# Mutating a minibinder against a bacterial four-helix bundle protein

The target is a bacterial four-helix bundle protein, or possibly one domain of it: MPKENILLDKSLQFAGRIVKLYKYLITTHKENIISKQIIRSGTSIGANINEGNYGSSRADFIAKMQIAQKETAETEYWIRLLHLSKYINEKEYEGLLKDCLDIKNLLTASLKTAKNINKLQ

The starting design is an 86-residue minibinder: MSRLIRKTKLAIKRVAKTDDLDEFIRLFNIEAVLAYYLMKKGVSPGTIDAIIDILLAQVLSGDDDGDDDNEDLELDDSDLDDDFLQ

Here is the predicted structure of the unmutated complex.
Amino acid sequence: MPKENILLDKSLQFAGRIVKLYKYLITTHKENIISKQIIRSGTSIGANINEGNYGSSRADFIAKMQIAQKETAETEYWIRLLHLSKYINEKEYEGLLKDCLDIKNLLTASLKTAKNINKLQ
Amino acid sequence: MSRLIRKTKLAIKRVAKTDDLDEFIRLFNIEAVLAYYLMKKGVSPGTIDAIIDILLAQVLSGDDDGDDDNEDLELDDSDLDDDFLQ
Repeated sequence: MPKENILLDKSLQFAGRIVKLYKYLITTHKENIISKQIIRSGTSIGANINEGNYGSSRADFIAKMQIAQKETAETEYWIRLLHLSKYINEKEYEGLLKDCLDIKNLLTASLKTAKNINKLQ
Repeated sequence: MSRLIRKTKLAIKRVAKTDDLDEFIRLFNIEAVLAYYLMKKGVSPGTIDAIIDILLAQVLSGDDDGDDDNEDLELDDSDLDDDFLQ
């Protein structure tokens, strides 16, 4: 089966993992502040990637991917903060961070070419 | 691996010829697939960026690989190894 949108697939899987993290934080640790931040930012990554596919121009598409890039960076910050604050253990931290950084790296690589080609127009 | 690189170059070539949004999105997605494949092989993000820059430069400089304009850009299992498909 061809996978024409790996970023959407990876970001949706990541969003599902963030939902599970959110539930864990509010039920086990009664943590209701950082959890609200990470659920918003972590699920917004895929939402913006998906929205980019429905844009009307190359510039619209690039803008949505750049928003996704910003949301990925914010989510990384919250993951590191949760680990620093002892809300997640080392294994949870490493898995979440890896998934987040994979998305960050894919967005960065693909955006570089997209911006260069769009500039040539 | 070689087929994925060739398809990436073809996608760049098509986007350079037109302002079609669908081809632009297709290129973005194929490059994401290439980047992910390289990451699974242990290639660093910096090296992945360099590889993509080289491919773009090769296409734009006119180092064409011949007449592949009608080739299907959809990826299938033969373009990827077993690690990616898991």

The structures and binding changes described here are a model's predictions, not measurements.

The site is mostly helical. Target Leu7, Phe61, Met65 and Leu111 form a hydrophobic patch, which meets Phe28 on the binder's second helix. Nearby, target Arg58 hydrogen-bonds to the binder's backbone, while the target helix running through Ala109, Lys112, Thr113 and Ile117 faces the binder's third helix. Every mutation is in the binder and is made on the template, the best design so far.

## Trial 1: Ala16Ile

Ala16, in the first helix, has no persistent contact with the target. Predicted affinity for the Ala16Ile variant goes up, and it becomes the template. The isoleucine finds no persistent partner either, so the contacts do not explain the gain.

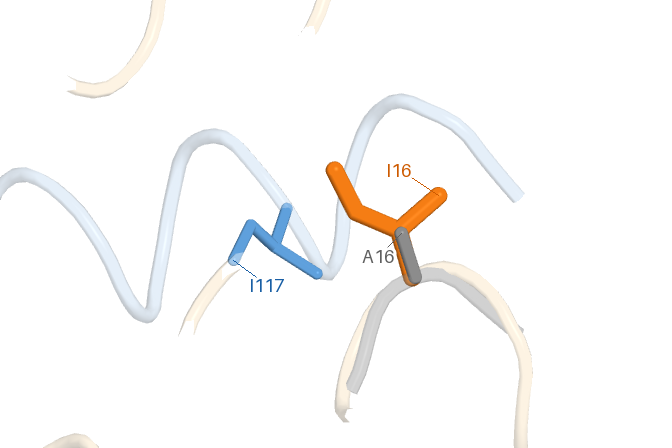
Ala16Ile near target Ile117, with the old side chain gray, the new one orange and the target blue. Throughout, dashed lines are the polar contacts of just the one model drawn; the text goes by what most predictions agree on, which may be fewer bonds.

## Trial 2: Glu31Leu and Ile52Phe

Glu31, in the second helix, lies against target Ser110 and Thr113 and hydrogen-bonds to the latter. Ile52, in the third, touches target Ala109. For predicted binding, the pair is beneficial, and both are carried forward.

Leu31 keeps the packing without the hydrogen bond, and Phe52 reaches target Thr113 as well as Ala109. Binder Ile12 and Ile16 also settle against target Ile117 and Leu120, respectively. Nonpolar cover may suit this surface better than a carboxylate, which is costly to strip of water, though neither mutation can be credited alone.

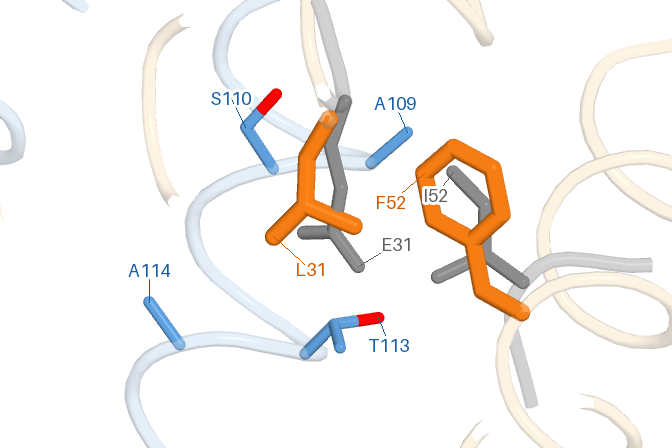
Glu31Leu and Ile52Phe with target Ala109, Ser110, Thr113 and Ala114.

## Trial 3: Asp49Ser and Glu74Ser

Asp49, in the third helix, grazes target Ala109 and Lys112, while Glu74 sits in a loop against the like-charged target Glu4. The variant is predicted to perform on par with the template and is set aside. Ser49 hydrogen-bonds to Lys112 and Ser74 removes the repulsion, but these changes seem to count for little, or to cancel.

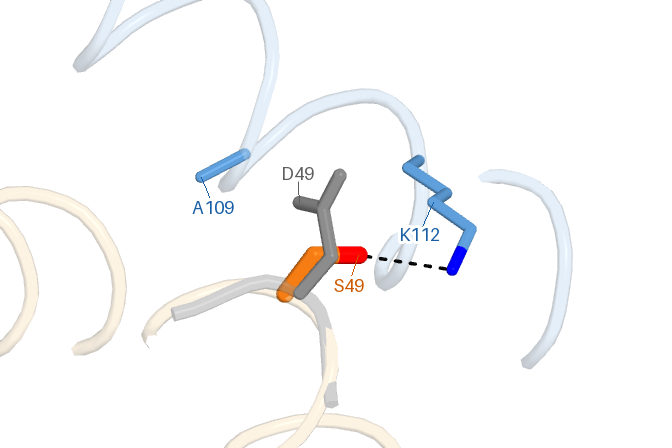
Asp49Ser with target Ala109 and Lys112.

## Trial 4: Asp20Phe and Leu31Ala

The loop residue Asp20 only brushes target Arg58, whereas Leu31 covers target Ser110 and Thr113. With both mutations introduced, computed affinity falls, and the template stands.

Phe20 finds no lasting partner. Ala31 no longer reaches Thr113, and binder Phe52 loses its hold on Ala109 and Thr113. Shortening the leucine probably loosens this cluster, although the loop change may contribute.

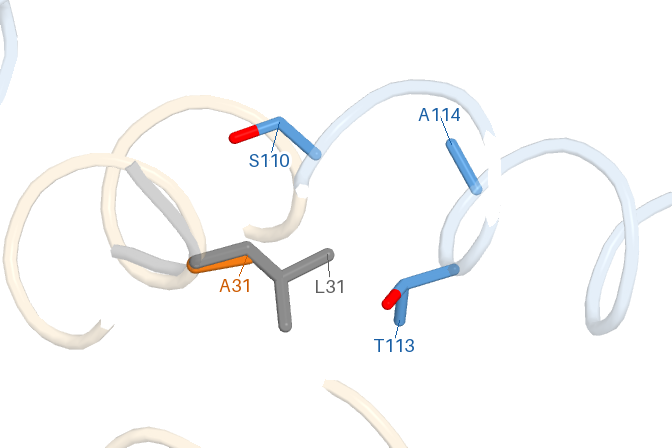
Leu31Ala with target Ser110, Thr113 and Ala114.

## Trial 5: Arg26Leu and Phe84Glu

Arg26, in the second helix, has marginal contact with target Glu4, and Phe84, in the fourth, rests on target Ile6. Predicted affinity stays about the same, and neither mutation is kept. Neither new side chain engages the target consistently, which suggests that the old contacts are dispensable.

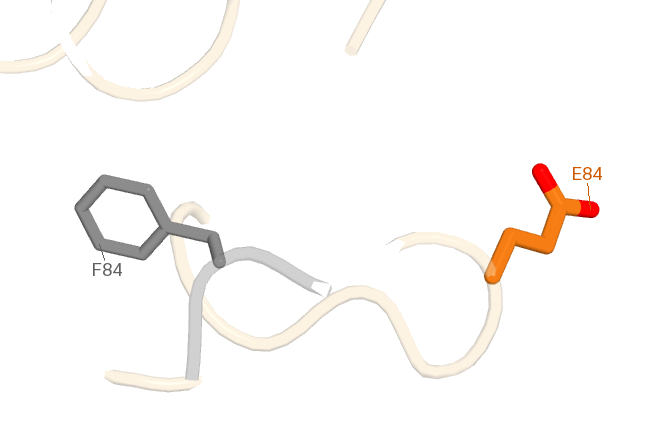
Phe84Glu, with the old binder superposed on the new pose and no target residue near enough to draw.

## Trial 6: Phe24Glu

Phe24, early in the second helix, nestles among target Arg58, Phe61, Ile62, Ala114 and Asn118. For modelled binding, Phe24Glu is detrimental, and it is dropped.

The glutamate forms a salt bridge with Arg58 and still touches Phe61, but gives up Ile62, Ala114 and Asn118. An ion pair apparently does not repay the cost of putting a charge in this largely hydrophobic niche.

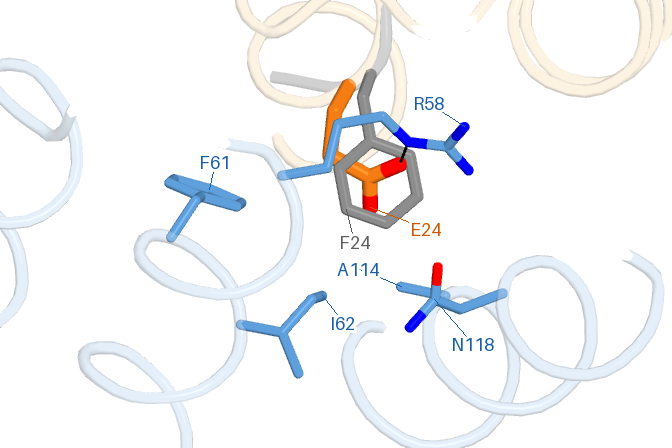
Phe24Glu among target Arg58, Phe61, Ile62, Ala114 and Asn118.

## Trial 7: Ile16Val and Tyr36Phe

Ile16 touches target Leu120. Tyr36, in the second helix, lies across target Ile6, Lys10 and Leu106 and hydrogen-bonds to the lysine. In the prediction, the variant roughly matches the template, which is retained.

Val16 only skims target Ile117 and Gln121, while Phe36 preserves the ring's packing without the hydrogen bond. The tyrosine hydroxyl therefore looks optional.

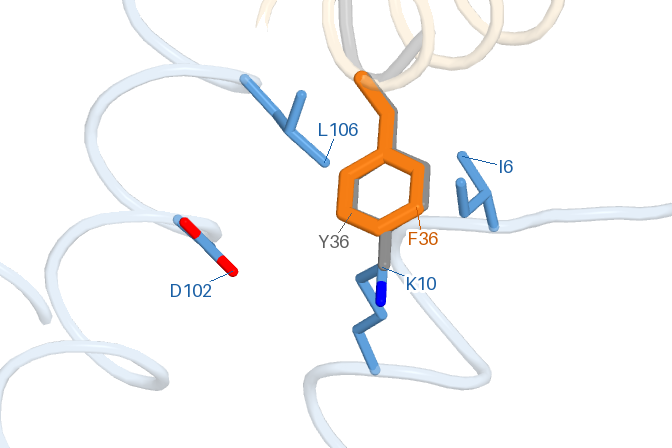
Tyr36Phe with target Ile6, Lys10, Asp102 and Leu106.

## Trial 8: Val33Gly and Asp49Glu

Val33, in the second helix, rests on target Ile6, and Asp49 scarcely reaches target Ala109 and Lys112. With the pair introduced, predicted affinity rises, and both enter the template.

Glu49 now lies against Ala109 and Lys112 and forms a salt bridge with the lysine. Gly33 largely releases Ile6, and binder Leu27 picks up target Ile117. The reach given by glutamate's extra methylene is a plausible cause, but its effect cannot be separated from that of the glycine.

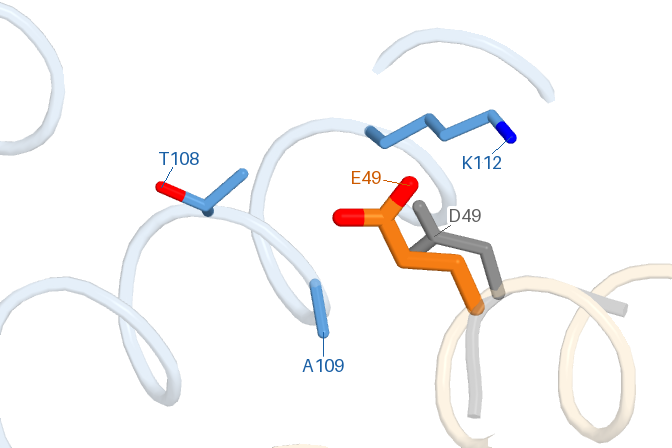
Asp49Glu with target Thr108, Ala109 and Lys112.

## Trial 9: Phe24Gln and Ile25Ser

Phe24 fills its niche between target Arg58, Phe61, Ile62, Ala114 and Asn118, and its neighbour Ile25 also leans on Phe61. Expected affinity goes down, so both mutations are discarded.

Gln24 hydrogen-bonds to the side chain and backbone of Arg58 and keeps Phe61 and Ile62. Ser25 leaves Phe61 for a hydrogen bond to target Asn53. The new polar bonds seem a poor exchange for hydrophobic cover around Phe61.

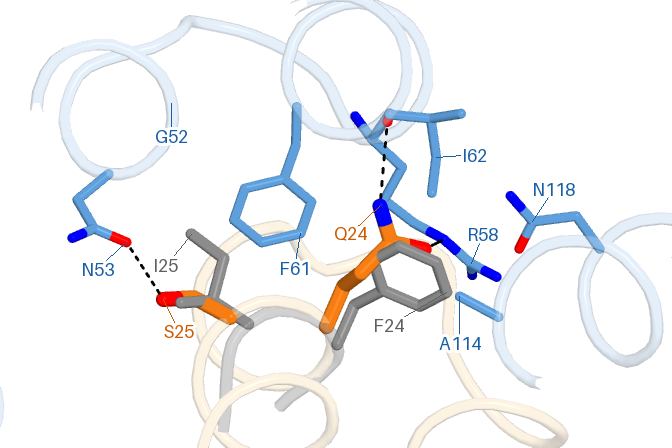
Phe24Gln and Ile25Ser with target residues including Asn53, Arg58, Phe61 and Ile62.

## Trial 10: Phe24Leu

The ring of Phe24 spans from target Arg58, Phe61 and Ile62 across to Ala114 and Asn118. For predicted binding, Phe24Leu is about neutral, and the phenylalanine stays.

Leucine holds Arg58, Phe61 and Ile62 while losing Ala114 and Asn118. Gln24 touches the same residues in trial 9, so hydrophobic character probably matters more here than aromaticity or full reach.

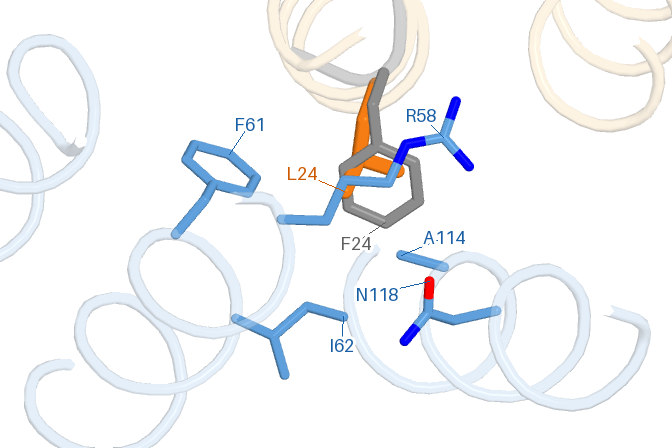
Phe24Leu among target Arg58, Phe61, Ile62, Ala114 and Asn118.

## Trial 11: Ala32Arg and Glu49Leu

Ala32, midway along the second helix, sits against target Leu7, its backbone hydrogen-bonded to target Ser110. Glu49 touches target Ala109 and pairs with Lys112. The variant is predicted to perform far worse than the template and is dropped.

Arg32 keeps alanine's contacts and adds a hydrogen bond to target Asn5, but binder Phe28 comes away from target Leu7 and Ala114. Leu49 retains the packing without the salt bridge. A bulky, charged residue at 32 may disturb the central patch, although the two mutations are confounded.

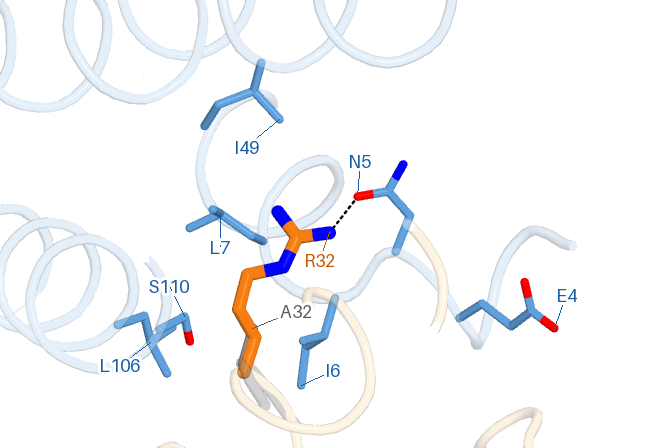
Ala32Arg with target residues including Asn5, Leu7, Leu106 and Ser110.

## Trial 12: Asp20Ile and Leu60Ile

Asp20 lightly touches target Arg58, and Leu60, in the third helix, meets target Leu120. With both replaced, computed affinity holds steady, and the template is unchanged. Each isoleucine reproduces its predecessor's contact, suggesting that these peripheral positions are tolerant.

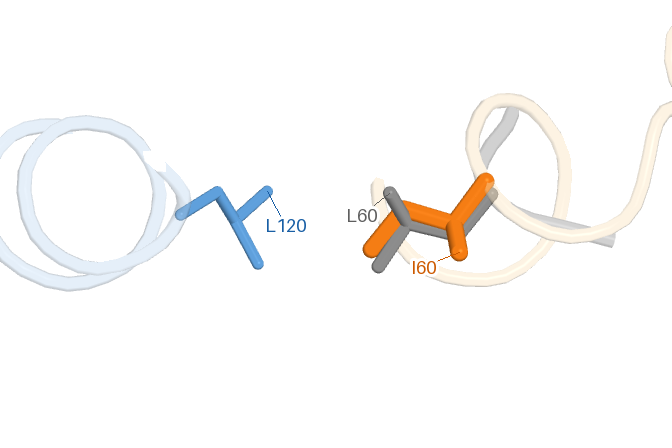
Leu60Ile beside target Leu120.

## Trial 13: Leu31Gln and Phe52Ile

Leu31 and Phe52 converge on target Thr113, and also touch target Ser110 and Ala109, respectively. Predicted affinity goes down sharply, and neither mutation survives.

Gln31 keeps Ser110 but trades its packing against Thr113 for a hydrogen bond, and Ile52 reaches only Ala109. Binder Ile12 and Ile16 also lose target Ile117 and Leu120. This nearly reverses trial 2 and supports the idea that Thr113 is better covered by nonpolar groups than offered a polar partner.

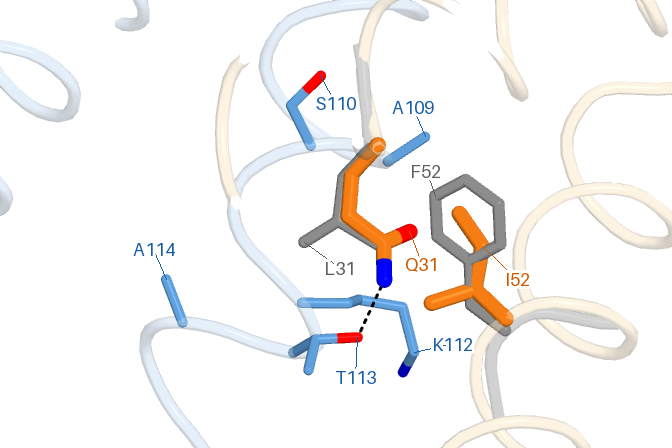
Leu31Gln and Phe52Ile with target Ala109, Ser110, Lys112, Thr113 and Ala114.

## Trial 14: Ile12Phe and Glu49Phe

Ile12, in the first helix, contacts target Ile117, while Glu49 lies along target Ala109 and Lys112. For modelled binding, the pair is detrimental and is not kept.

Phe12 adds target Thr113, but Phe49 loses Ala109. Lys112 loses its salt bridges to both binder position 49 and binder Asp53, and binder Ile16 leaves target Leu120. Either ring may be too bulky to fit without displacing its neighbours.

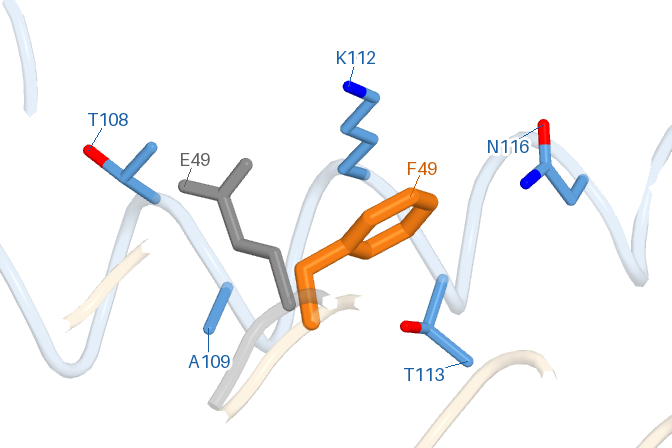
Glu49Phe with target Thr108, Ala109, Lys112, Thr113 and Asn116.

## Trial 15: Phe52Leu

Phe52 covers target Ala109 and Thr113. The leucine variant is predicted to perform on par with the template and is not adopted. Leu52 touches only Ala109, while binder Leu31 extends to target Ala114. The ring's contact with Thr113 seems expendable with Leu31 present, which points toward Gln31 as a cause of the loss in trial 13 without proving it.

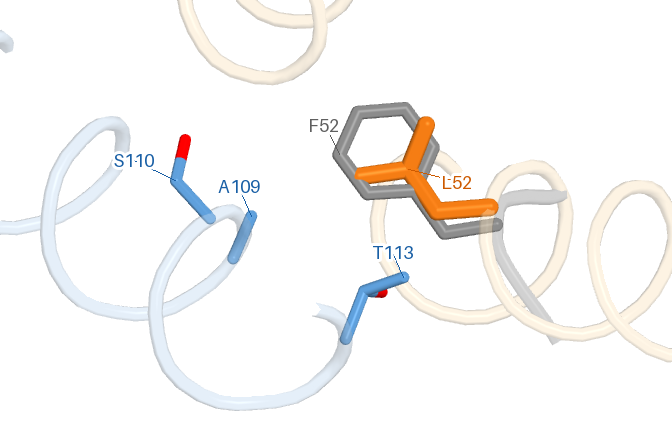
Phe52Leu with target Ala109, Ser110 and Thr113.

## Trial 16: Glu49Met

Glu49 rests against target Ala109 and forms its salt bridge with target Lys112. With methionine introduced, predicted affinity holds steady, and the glutamate remains.

Met49 lies against both residues without any charge, so a long, flexible side chain may matter more than the ion pair. Loss of that salt bridge alone is thus unlikely to explain trial 11.

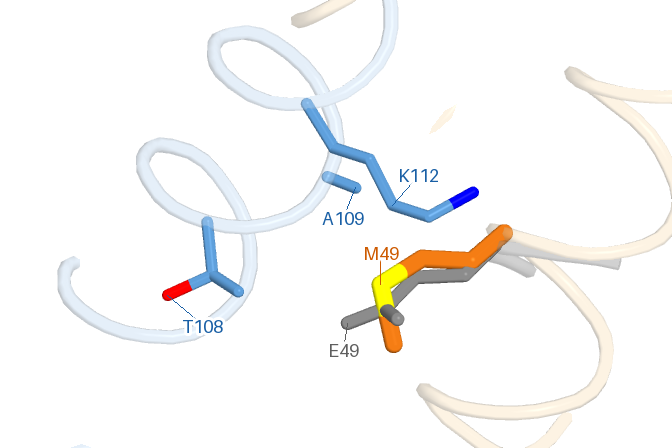
Glu49Met with target Thr108, Ala109 and Lys112.

## Trial 17: Ile16Thr and Phe28Tyr

Ile16 touches target Leu120 and makes a backbone hydrogen bond to target Gln121. Phe28 is surrounded by target Leu7, Phe61, Met65, Ser110, Leu111 and Ala114. Computed affinity goes down, and the pair is discarded.

Thr16 keeps the backbone bond but loses Leu120. Tyr28 loses Ala114 and gains no hydrogen bond to the target. Both put a hydroxyl into nonpolar surroundings, and either could account for the loss.

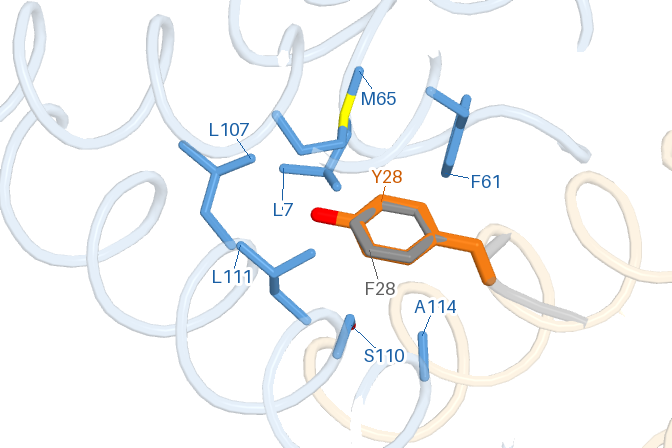
Phe28Tyr among target Leu7, Phe61, Met65, Leu107, Ser110, Leu111 and Ala114.

## Trial 18: Asn29Arg and Glu49Met

Asn29, in the second helix, contacts target Asn5, and Glu49 engages target Ala109 and Lys112. For predicted binding, the combination is neutral, leaving the template as it is. Arg29 adds contact with target Glu4 without forming a salt bridge, and Met49 packs as before. Since methionine alone is neutral, the arginine probably contributes little.

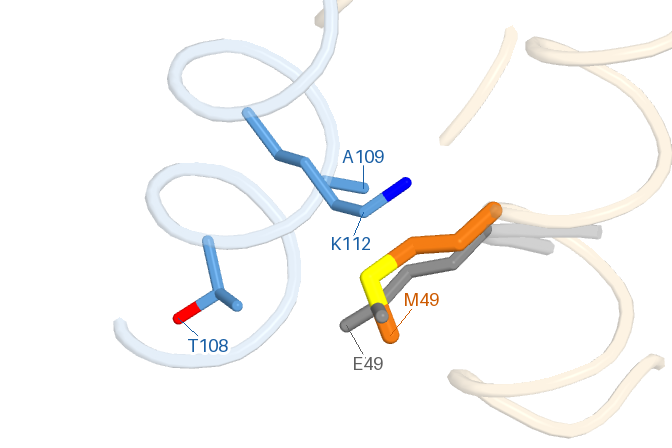
Glu49Met in the double mutant, with target Thr108, Ala109 and Lys112.

## Trial 19: Leu21Trp and Phe24Asp

Leu21, at the start of the second helix, lies on target Ser56, Ser57 and Arg58, beside the niche that binder Phe24 fills. The variant is predicted to perform worse than the template and is dropped.

Trp21 spreads over the target from Asn53 to Arg58. Asp24 forms a salt bridge with Arg58 but loses target Ile62, Ala114 and Asn118, just as glutamate does. The carboxylate is the likelier culprit, though the tryptophan is not tested alone.

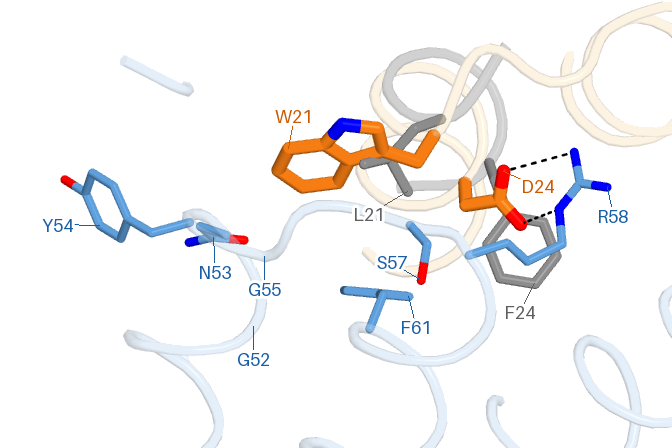
Leu21Trp and Phe24Asp with target residues including Asn53, Tyr54, Ser57, Arg58 and Phe61.

## The final design

The best design is the template from trial 8, carrying Ala16Ile, Glu31Leu, Val33Gly, Asp49Glu and Ile52Phe. It is predicted to bind far better than the starting design, and its interface is modelled with confidence.

Its sequence is: MSRLIRKTKLAIKRVIKTDDLDEFIRLFNILAGLAYYLMKKGVSPGTIEAIFDILLAQVLSGDDDGDDDNEDLELDDSDLDDDFLQ

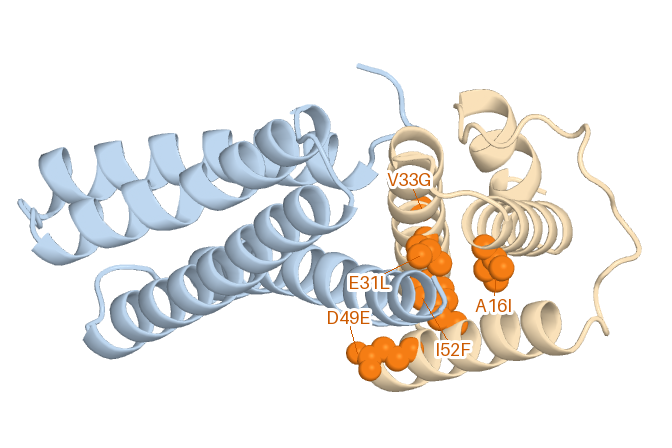
The final complex, with the target pale blue, the binder pale orange and the side chains that differ from the start as orange spheres.

## What this target wants

The predictions favor a hydrophobic face on the binder's second helix. Position 24 takes phenylalanine or leucine against target Phe61 and Ile62, Phe28 occupies the central patch, and Leu31 covers target Ser110 and Thr113. Position 32 is probably best kept small, and either tyrosine or phenylalanine serves at 36.

On the third helix, they favor phenylalanine or leucine at 52 over target Ala109, and a long, flexible glutamate or methionine at 49 along target Lys112. In the first helix, isoleucine is preferred to alanine at 16, for reasons the contacts leave open.

They disfavor charged or polar side chains at 24 and 31, even when these make a salt bridge or hydrogen bond. Alanine at 31, arginine at 32, hydroxyls at 16 and 28, and rings at 12 and 49 also warrant caution, though each appears only in a double mutant. Overall, preserving nonpolar packing does more for predicted binding than adding polar contacts.